Side-chain variants of a minibinder against a Pseudomonadota thioesterase

The binding site on this thioesterase from Pseudomonadota poses a problem of mixed chemistry. Aromatic and aliphatic side chains lie among charged and polar ones, so a binder has to cover nonpolar surface while leaving polar groups with a partner or with access to water. All structures and outcomes described here are computational predictions, evaluated at the binding interface, and none is measured.

Target sequence: MSIYTYQVLWADLDGNQHLKNTRYLDYASHSRFRYLTEQGFGPKAFAQNQLGPVVFEDRVAYRKELRLMDAFTVSVETAGRNERGSRFIMVNRIRDEAGELCAEITSMCAWFDLAARKVAAPPPALLAVMEGMPRTDDYRLL

Starting minibinder, 86 residues: RSAFERKAEKLMKFLDENIDDVEIMSAALSPEYIYAVMMQFAIYFQMNPDGAISISEKVLRFLKEQGKTDQYNQMKELYEVIKEKR

Predicted complex (target, then binder):
Amino acid sequence: MSIYTYQVLWADLDGNQHLKNTRYLDYASHSRFRYLTEQGFGPKAFAQNQLGPVVFEDRVAYRKELRLMDAFTVSVETAGRNERGSRFIMVNRIRDEAGELCAEITSMCAWFDLAARKVAAPPPALLAVMEGMPRTDDYRLL
Amino acid sequence: RSAFERKAEKLMKFLDENIDDVEIMSAALSPEYIYAVMMQFAIYFQMNPDGAISISEKVLRFLKEQGKTDQYNQMKELYEVIKEKR
Repeated sequence: MSIYTYQVLWADLDGNQHLKNTRYLDYASHSRFRYLTEQGFGPKAFAQNQLGPVVFEDRVAYRKELRLMDAFTVSVETAGRNERGSRFIMVNRIRDEAGELCAEITSMCAWFDLAARKVAAPPPALLAVMEGMPRTDDYRLL
Repeated sequence: RSAFERKAEKLMKFLDENIDDVEIMSAALSPEYIYAVMMQFAIYFQMNPDGAISISEKVLRFLKEQGKTDQYNQMKELYEVIKEKR
């Protein structure tokens, strides 16, 4: 299952002693890379394929604050992709220890061929990882 | 250069400038963030291979000196790929 556990650190806090808004995005992004690495397509594979992820839009719904030492989870799901898999939608849900939704991040993403400098279809191994990713209820082809 | 490439360059500059600050480097290379940092190295390598190698060697030295075996091993694997492709 693609759920990762973290704890709020003092370096994560804003001036109101809550998890900084930008840190929700950071934990979401990191959890995506943890997932990809665990499924066999991590930073080494990205370097070998001269491939990079691009996020061109993030939408964040903030629902509940997280405070110092609070435990929270980050889920990794996909909400859709185009036919080639070159563009895709990621969803990360952040929940507190009681399971209450604290934030939801929806990210519009693409794979970028760094050598050709264009959006590109994922290599077969990455497409296979994407196909195995948990899907949201509203998953669709774009 | 695109925004994600500029982000990778900024992170590399940040690591290089702070390489001697144990607290900053330990936080930046923690188990929670190491994969994101490694992804930025993979991007930066395409832009500046020699720079990526140089900073990677400094990061590996830091991780070894701090006894961060898991992060060291992960970064070492990426480093070997980067060196081979140069």

The starting binder meets the target mainly through helix 3, which runs from target Arg23 and Tyr27 past His30 and Phe33 to Phe46 and Ala47. On binder helix 1, Phe4 rests against target Val54, Phe112 and Leu114, and Glu5 forms a salt bridge with target Arg117. Helix 5 reaches target Lys44 and Gln48. Each step edits the running best, initially the starting design, and is compared with it.

Step 1. Met39His changes a helix 3 residue that lies against target Phe33, Phe46 and Pro53. Predicted binding is weaker, and methionine stays. The variant cannot be placed reliably on the target, so its contacts are unknown. A shorter, more polar imidazole probably suits this nonpolar patch less well than flexible methionine.

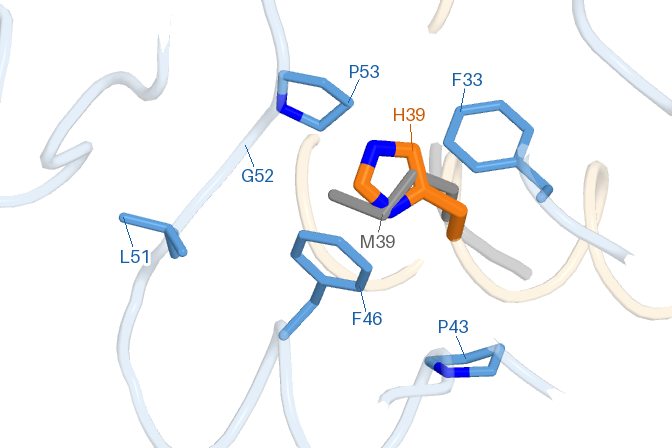
Met39His, with the old side chain in gray, the new one in orange, and target residues including Phe33, Phe46 and Pro53 in blue. Dashes in these pictures mark polar contacts in a single prediction; the text goes by what most predictions agree on, which may be fewer bonds.

Step 2. Glu23Ile replaces a glutamate on binder helix 2 that has no consistent contact with the target. Predicted affinity is far lower, and the edit is dropped. No dependable binding arrangement emerges, and the contacts do not explain the loss. An indirect effect on the binder's fold or surface is possible.

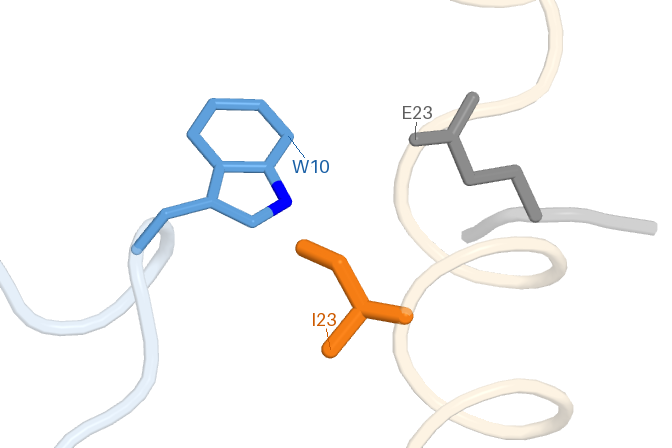
Glu23Ile near target Trp10, with the variant superimposed on the earlier design's pose.

Step 3. Ser2Leu alters the binder's N-terminal loop, where serine only grazes target Arg117. Predicted binding is improved, and the variant becomes the running best. Leu2 lies against target Phe112, probably extending the hydrophobic cover that binder Phe4 provides. Elsewhere, binder Ala36 gains contact with target His30, and binder Leu78 with target Pro43.

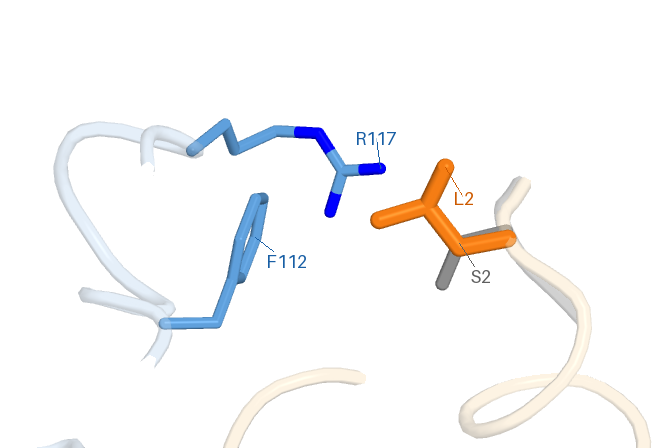
Ser2Leu beside target Phe112 and Arg117.

Step 4. Gln46Ala shortens a helix 3 side chain that touches target Gln50 and Leu114. Predicted binding is essentially unchanged, and the edit is not carried forward. Alanine still meets Leu114 but no longer reaches Gln50, which suggests that the glutamine amide contributes little.

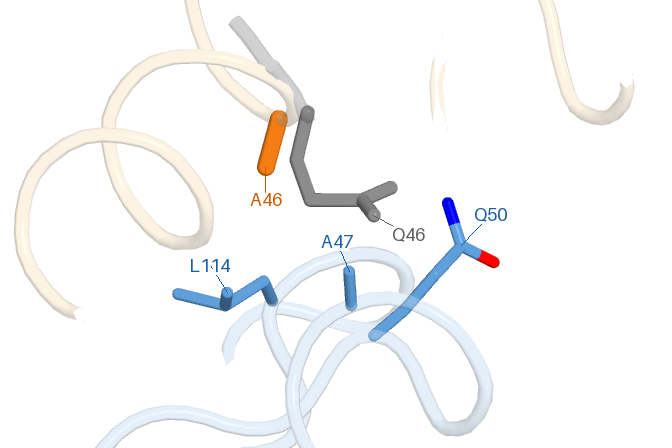
Gln46Ala with target Ala47, Gln50 and Leu114.

Step 5. Arg1Trp exchanges the binder's first residue, which makes only glancing contact with target Arg117. The variant scores about level with the running best, so arginine remains. Tryptophan touches Arg117 just as lightly, perhaps because the chain end is too mobile to hold a ring against the target.

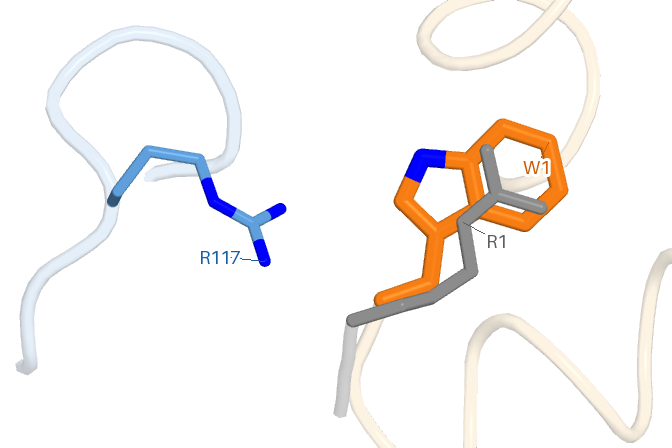
Arg1Trp near target Arg117.

Step 6. Glu32Asp removes a methylene from a helix 3 residue linked to target His30 by a backbone hydrogen bond. Predicted affinity is about the same, and the running best stands. Aspartate preserves both that bond and the negative charge, which may be why the two acids behave alike.

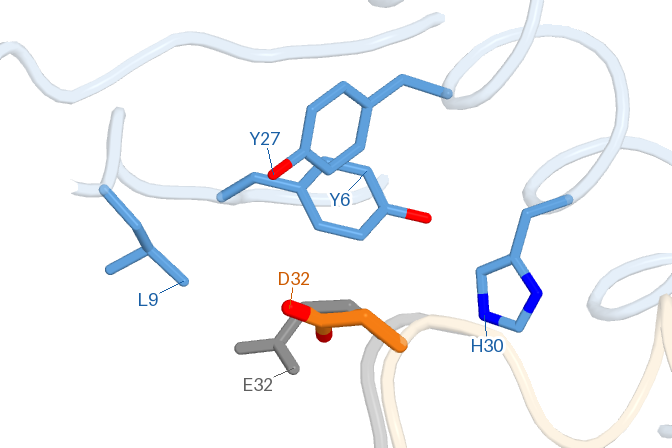
Glu32Asp among target Tyr6, Leu9, Tyr27 and His30.

Step 7. Ala36Gln puts a longer, polar side chain on helix 3, where alanine touches target His30. Predicted binding shows no clear change, and alanine is retained. Glutamine leans on target Phe33 instead, apparently trading one contact for another of similar value.

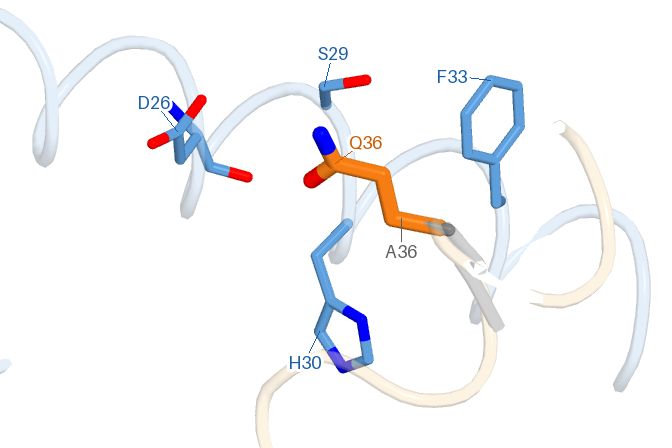
Ala36Gln with target Asp26, Ser29, His30 and Phe33.

Step 8. Ile43Trp enlarges a helix 3 residue that just brushes target Pro53 and Leu114. The variant scores on a par with the running best and is not adopted. Tryptophan contacts target Phe33, Gly52 and Pro53 and hydrogen-bonds to the backbone of target Leu51. Binder Phe4 leaves target Phe112 and gains Gly52 and Pro53, while binder Met39 picks up target Gly42. The rearrangement may offset whatever the indole adds.

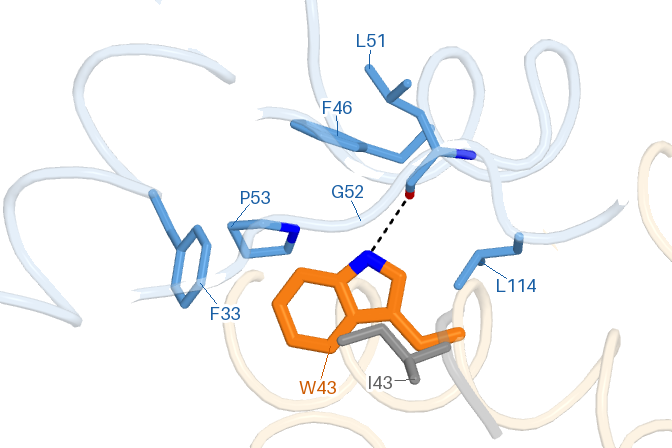
Ile43Trp with target residues including Phe33, Leu51, Gly52 and Pro53.

Step 9. Met39Trp replaces the methionine that, in the running best, rests on target Phe33 and Phe46. The edit is predicted to destabilize the complex and is dropped. Tryptophan keeps both partners and adds target Pro53, so lost contacts are not the explanation. With histidine also scoring below methionine, a plausible inference is that this patch accommodates a flexible chain better than a rigid ring.

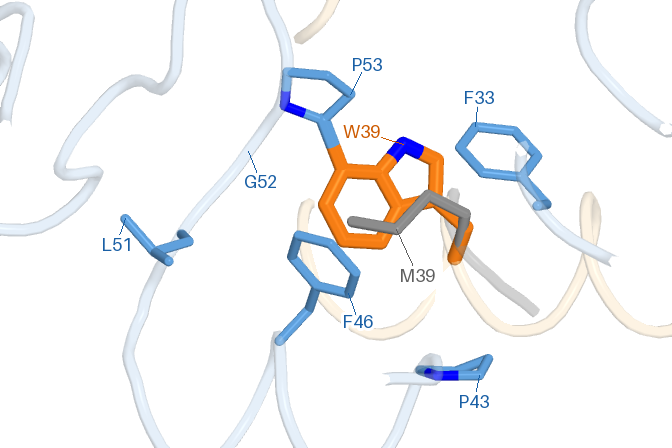
Met39Trp with target residues including Phe33, Phe46 and Pro53.

Step 10. Arg1Gln removes the side-chain charge from the binder's first residue, which skims target Arg117. Predicted binding is effectively unchanged, and arginine stays. Glutamine makes no persistent contact with the target. Any repulsion between the two arginines therefore seems unimportant.

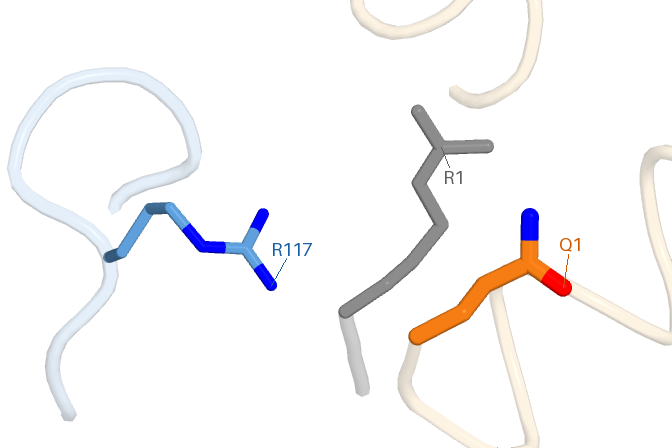
Arg1Gln near target Arg117.

Step 11. Ala42Gly removes the methyl group with which this helix 3 residue meets target Ala47. Predicted affinity stays about level, and the edit is not kept. Glycine makes only marginal contact with target Leu114. Binder Tyr33 gains target His30, and binder Tyr35 and Met39 gain target Pro43, while binder Gln46 and Leu78 lose target Gln50 and Pro43, respectively. These shifts may balance out.

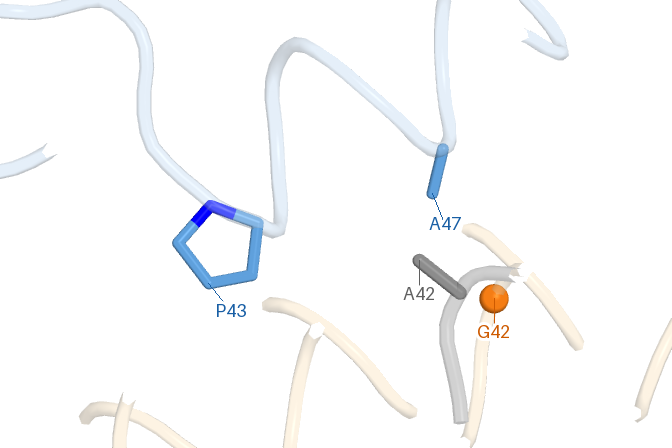
Ala42Gly beside target Pro43 and Ala47.

Step 12. Glu32Ile substitutes a branched hydrocarbon for the glutamate that shares a backbone hydrogen bond with target His30. Predicted binding is much stronger, and this variant becomes the running best. Ile32 sits against target Tyr27, and its binder neighbor Tyr33 now touches and hydrogen-bonds to target Asp26. Binder Tyr35 gains target Pro43, while the Ala36 and Leu78 contacts acquired in step 3 disappear. A nonpolar side chain likely suits the Tyr27 ring better than either acid, and removing a negative charge near Asp26 may also help.

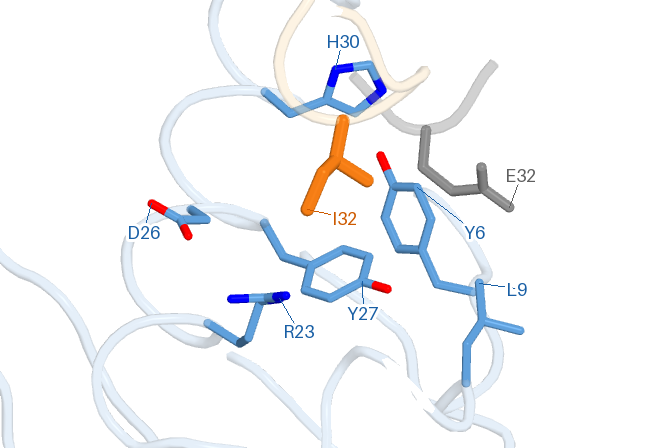
Glu32Ile with target residues including Asp26, Tyr27 and His30.

Step 13. Tyr35Glu changes a helix 3 residue that spans target His30, Phe33, Arg34, Thr37 and Pro43. The variant scores far below the running best, and tyrosine is retained. Glutamate touches only Thr37 and forms no salt bridge with Arg34. The likely cost is the loss of a broad aromatic surface that a small, charged group cannot replace.

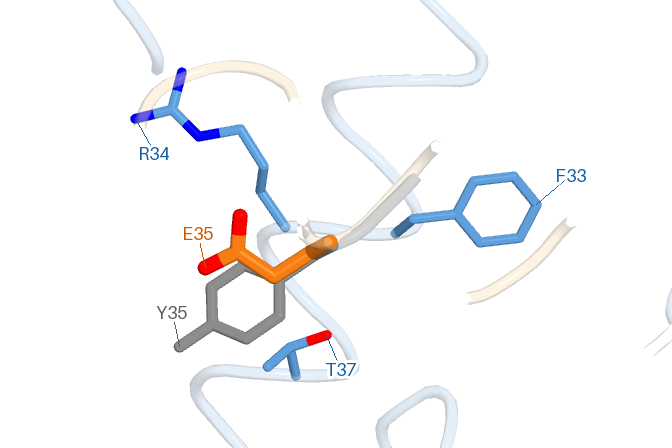
Tyr35Glu with target Phe33, Arg34 and Thr37, the earlier binder superimposed on the new pose.

Step 14. Ala42Val adds two methyl groups to the residue facing target Ala47. Predicted affinity is higher, and the edit joins the running best. Valine keeps Ala47 and also reaches target Phe46. Binder Val81 gains contact with Ala47, while binder Met39 loses target Pro53. Valine probably fills space beside Phe46 that alanine and glycine both leave open.

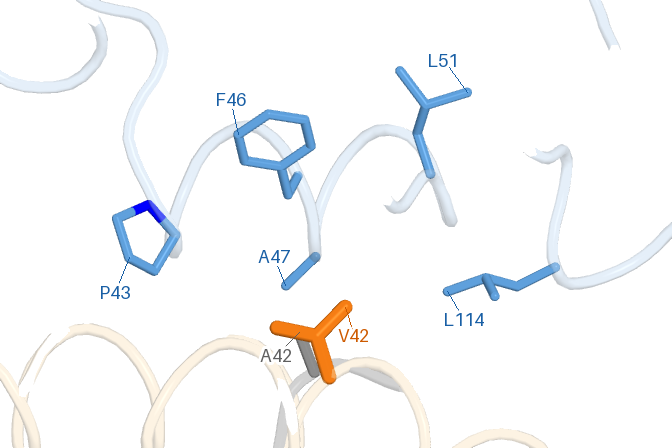
Ala42Val with target residues including Pro43, Phe46 and Ala47.

Step 15. Ile32Glu restores the starting residue where isoleucine now lies against target Tyr27 and His30. Predicted binding is sharply reduced, and isoleucine stays. Glutamate regains the backbone hydrogen bond with His30 and touches target Tyr6. Binder Tyr33 gives up target Asp26 for a hydrogen bond to target Asp12 and contact with target Arg23, and binder Ile43 loses target Leu114. The result mirrors step 12 and supports the same interpretation with Val42 present.

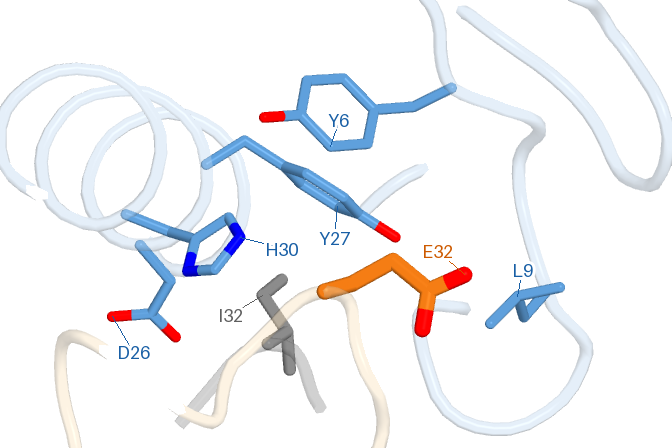
Ile32Glu with target residues including Tyr6, Asp26, Tyr27 and His30.

Step 16. Pro31Asn replaces a proline early in helix 3 that has a backbone hydrogen bond with target His30. Predicted binding is about unchanged, and proline is kept. Asparagine preserves the bond, consistent with an interaction that depends little on the side chain.

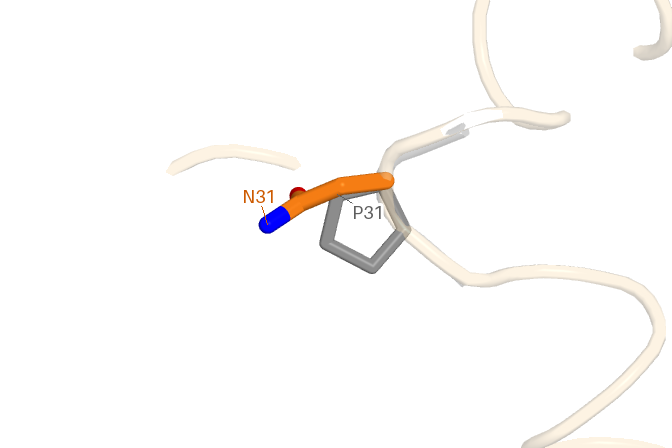
Pro31Asn, with no target residue near enough to be shown.

The best design overall is the one from step 14, carrying Ser2Leu + Glu32Ile + Ala42Val. It scores far above the starting design, and its interface is predicted with confidence.

Final sequence: RLAFERKAEKLMKFLDENIDDVEIMSAALSPIYIYAVMMQFVIYFQMNPDGAISISEKVLRFLKEQGKTDQYNQMKELYEVIKEKR

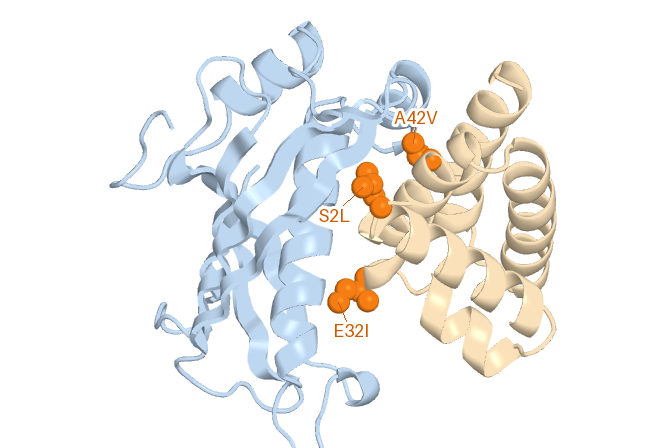
The whole final complex, with the target in pale blue, the binder in pale orange, and side chains that differ from the start as orange spheres.

The predictions favor a binder whose helix 3 presents a largely nonpolar face of well-matched side chains. They prefer a branched hydrophobic residue at position 32 against target Tyr27 and His30, and a broad aromatic one at position 35 across the surface around target Phe33 and Arg34. Flexible methionine suits position 39, against target Phe33 and Phe46, and compact valine suits position 42, against target Phe46 and Ala47. Outside this helix, leucine is favored at position 2, beside target Phe112.

The modelled interface also includes hydrogen bonds from binder Tyr33 to target Arg23 and Asp26, the salt bridge from binder Glu5 to target Arg117, and packing by binder Phe4, Met38, Val81 and Lys85, although no edit tests these positions. Binder positions 1, 31, 36, 43 and 46 tolerate the substitutions tried without benefiting, even where contacts are added. The predictions argue against an acid at position 32 or 35, histidine or tryptophan at position 39, and isoleucine in place of binder Glu23, despite that residue's lack of a regular partner on the target.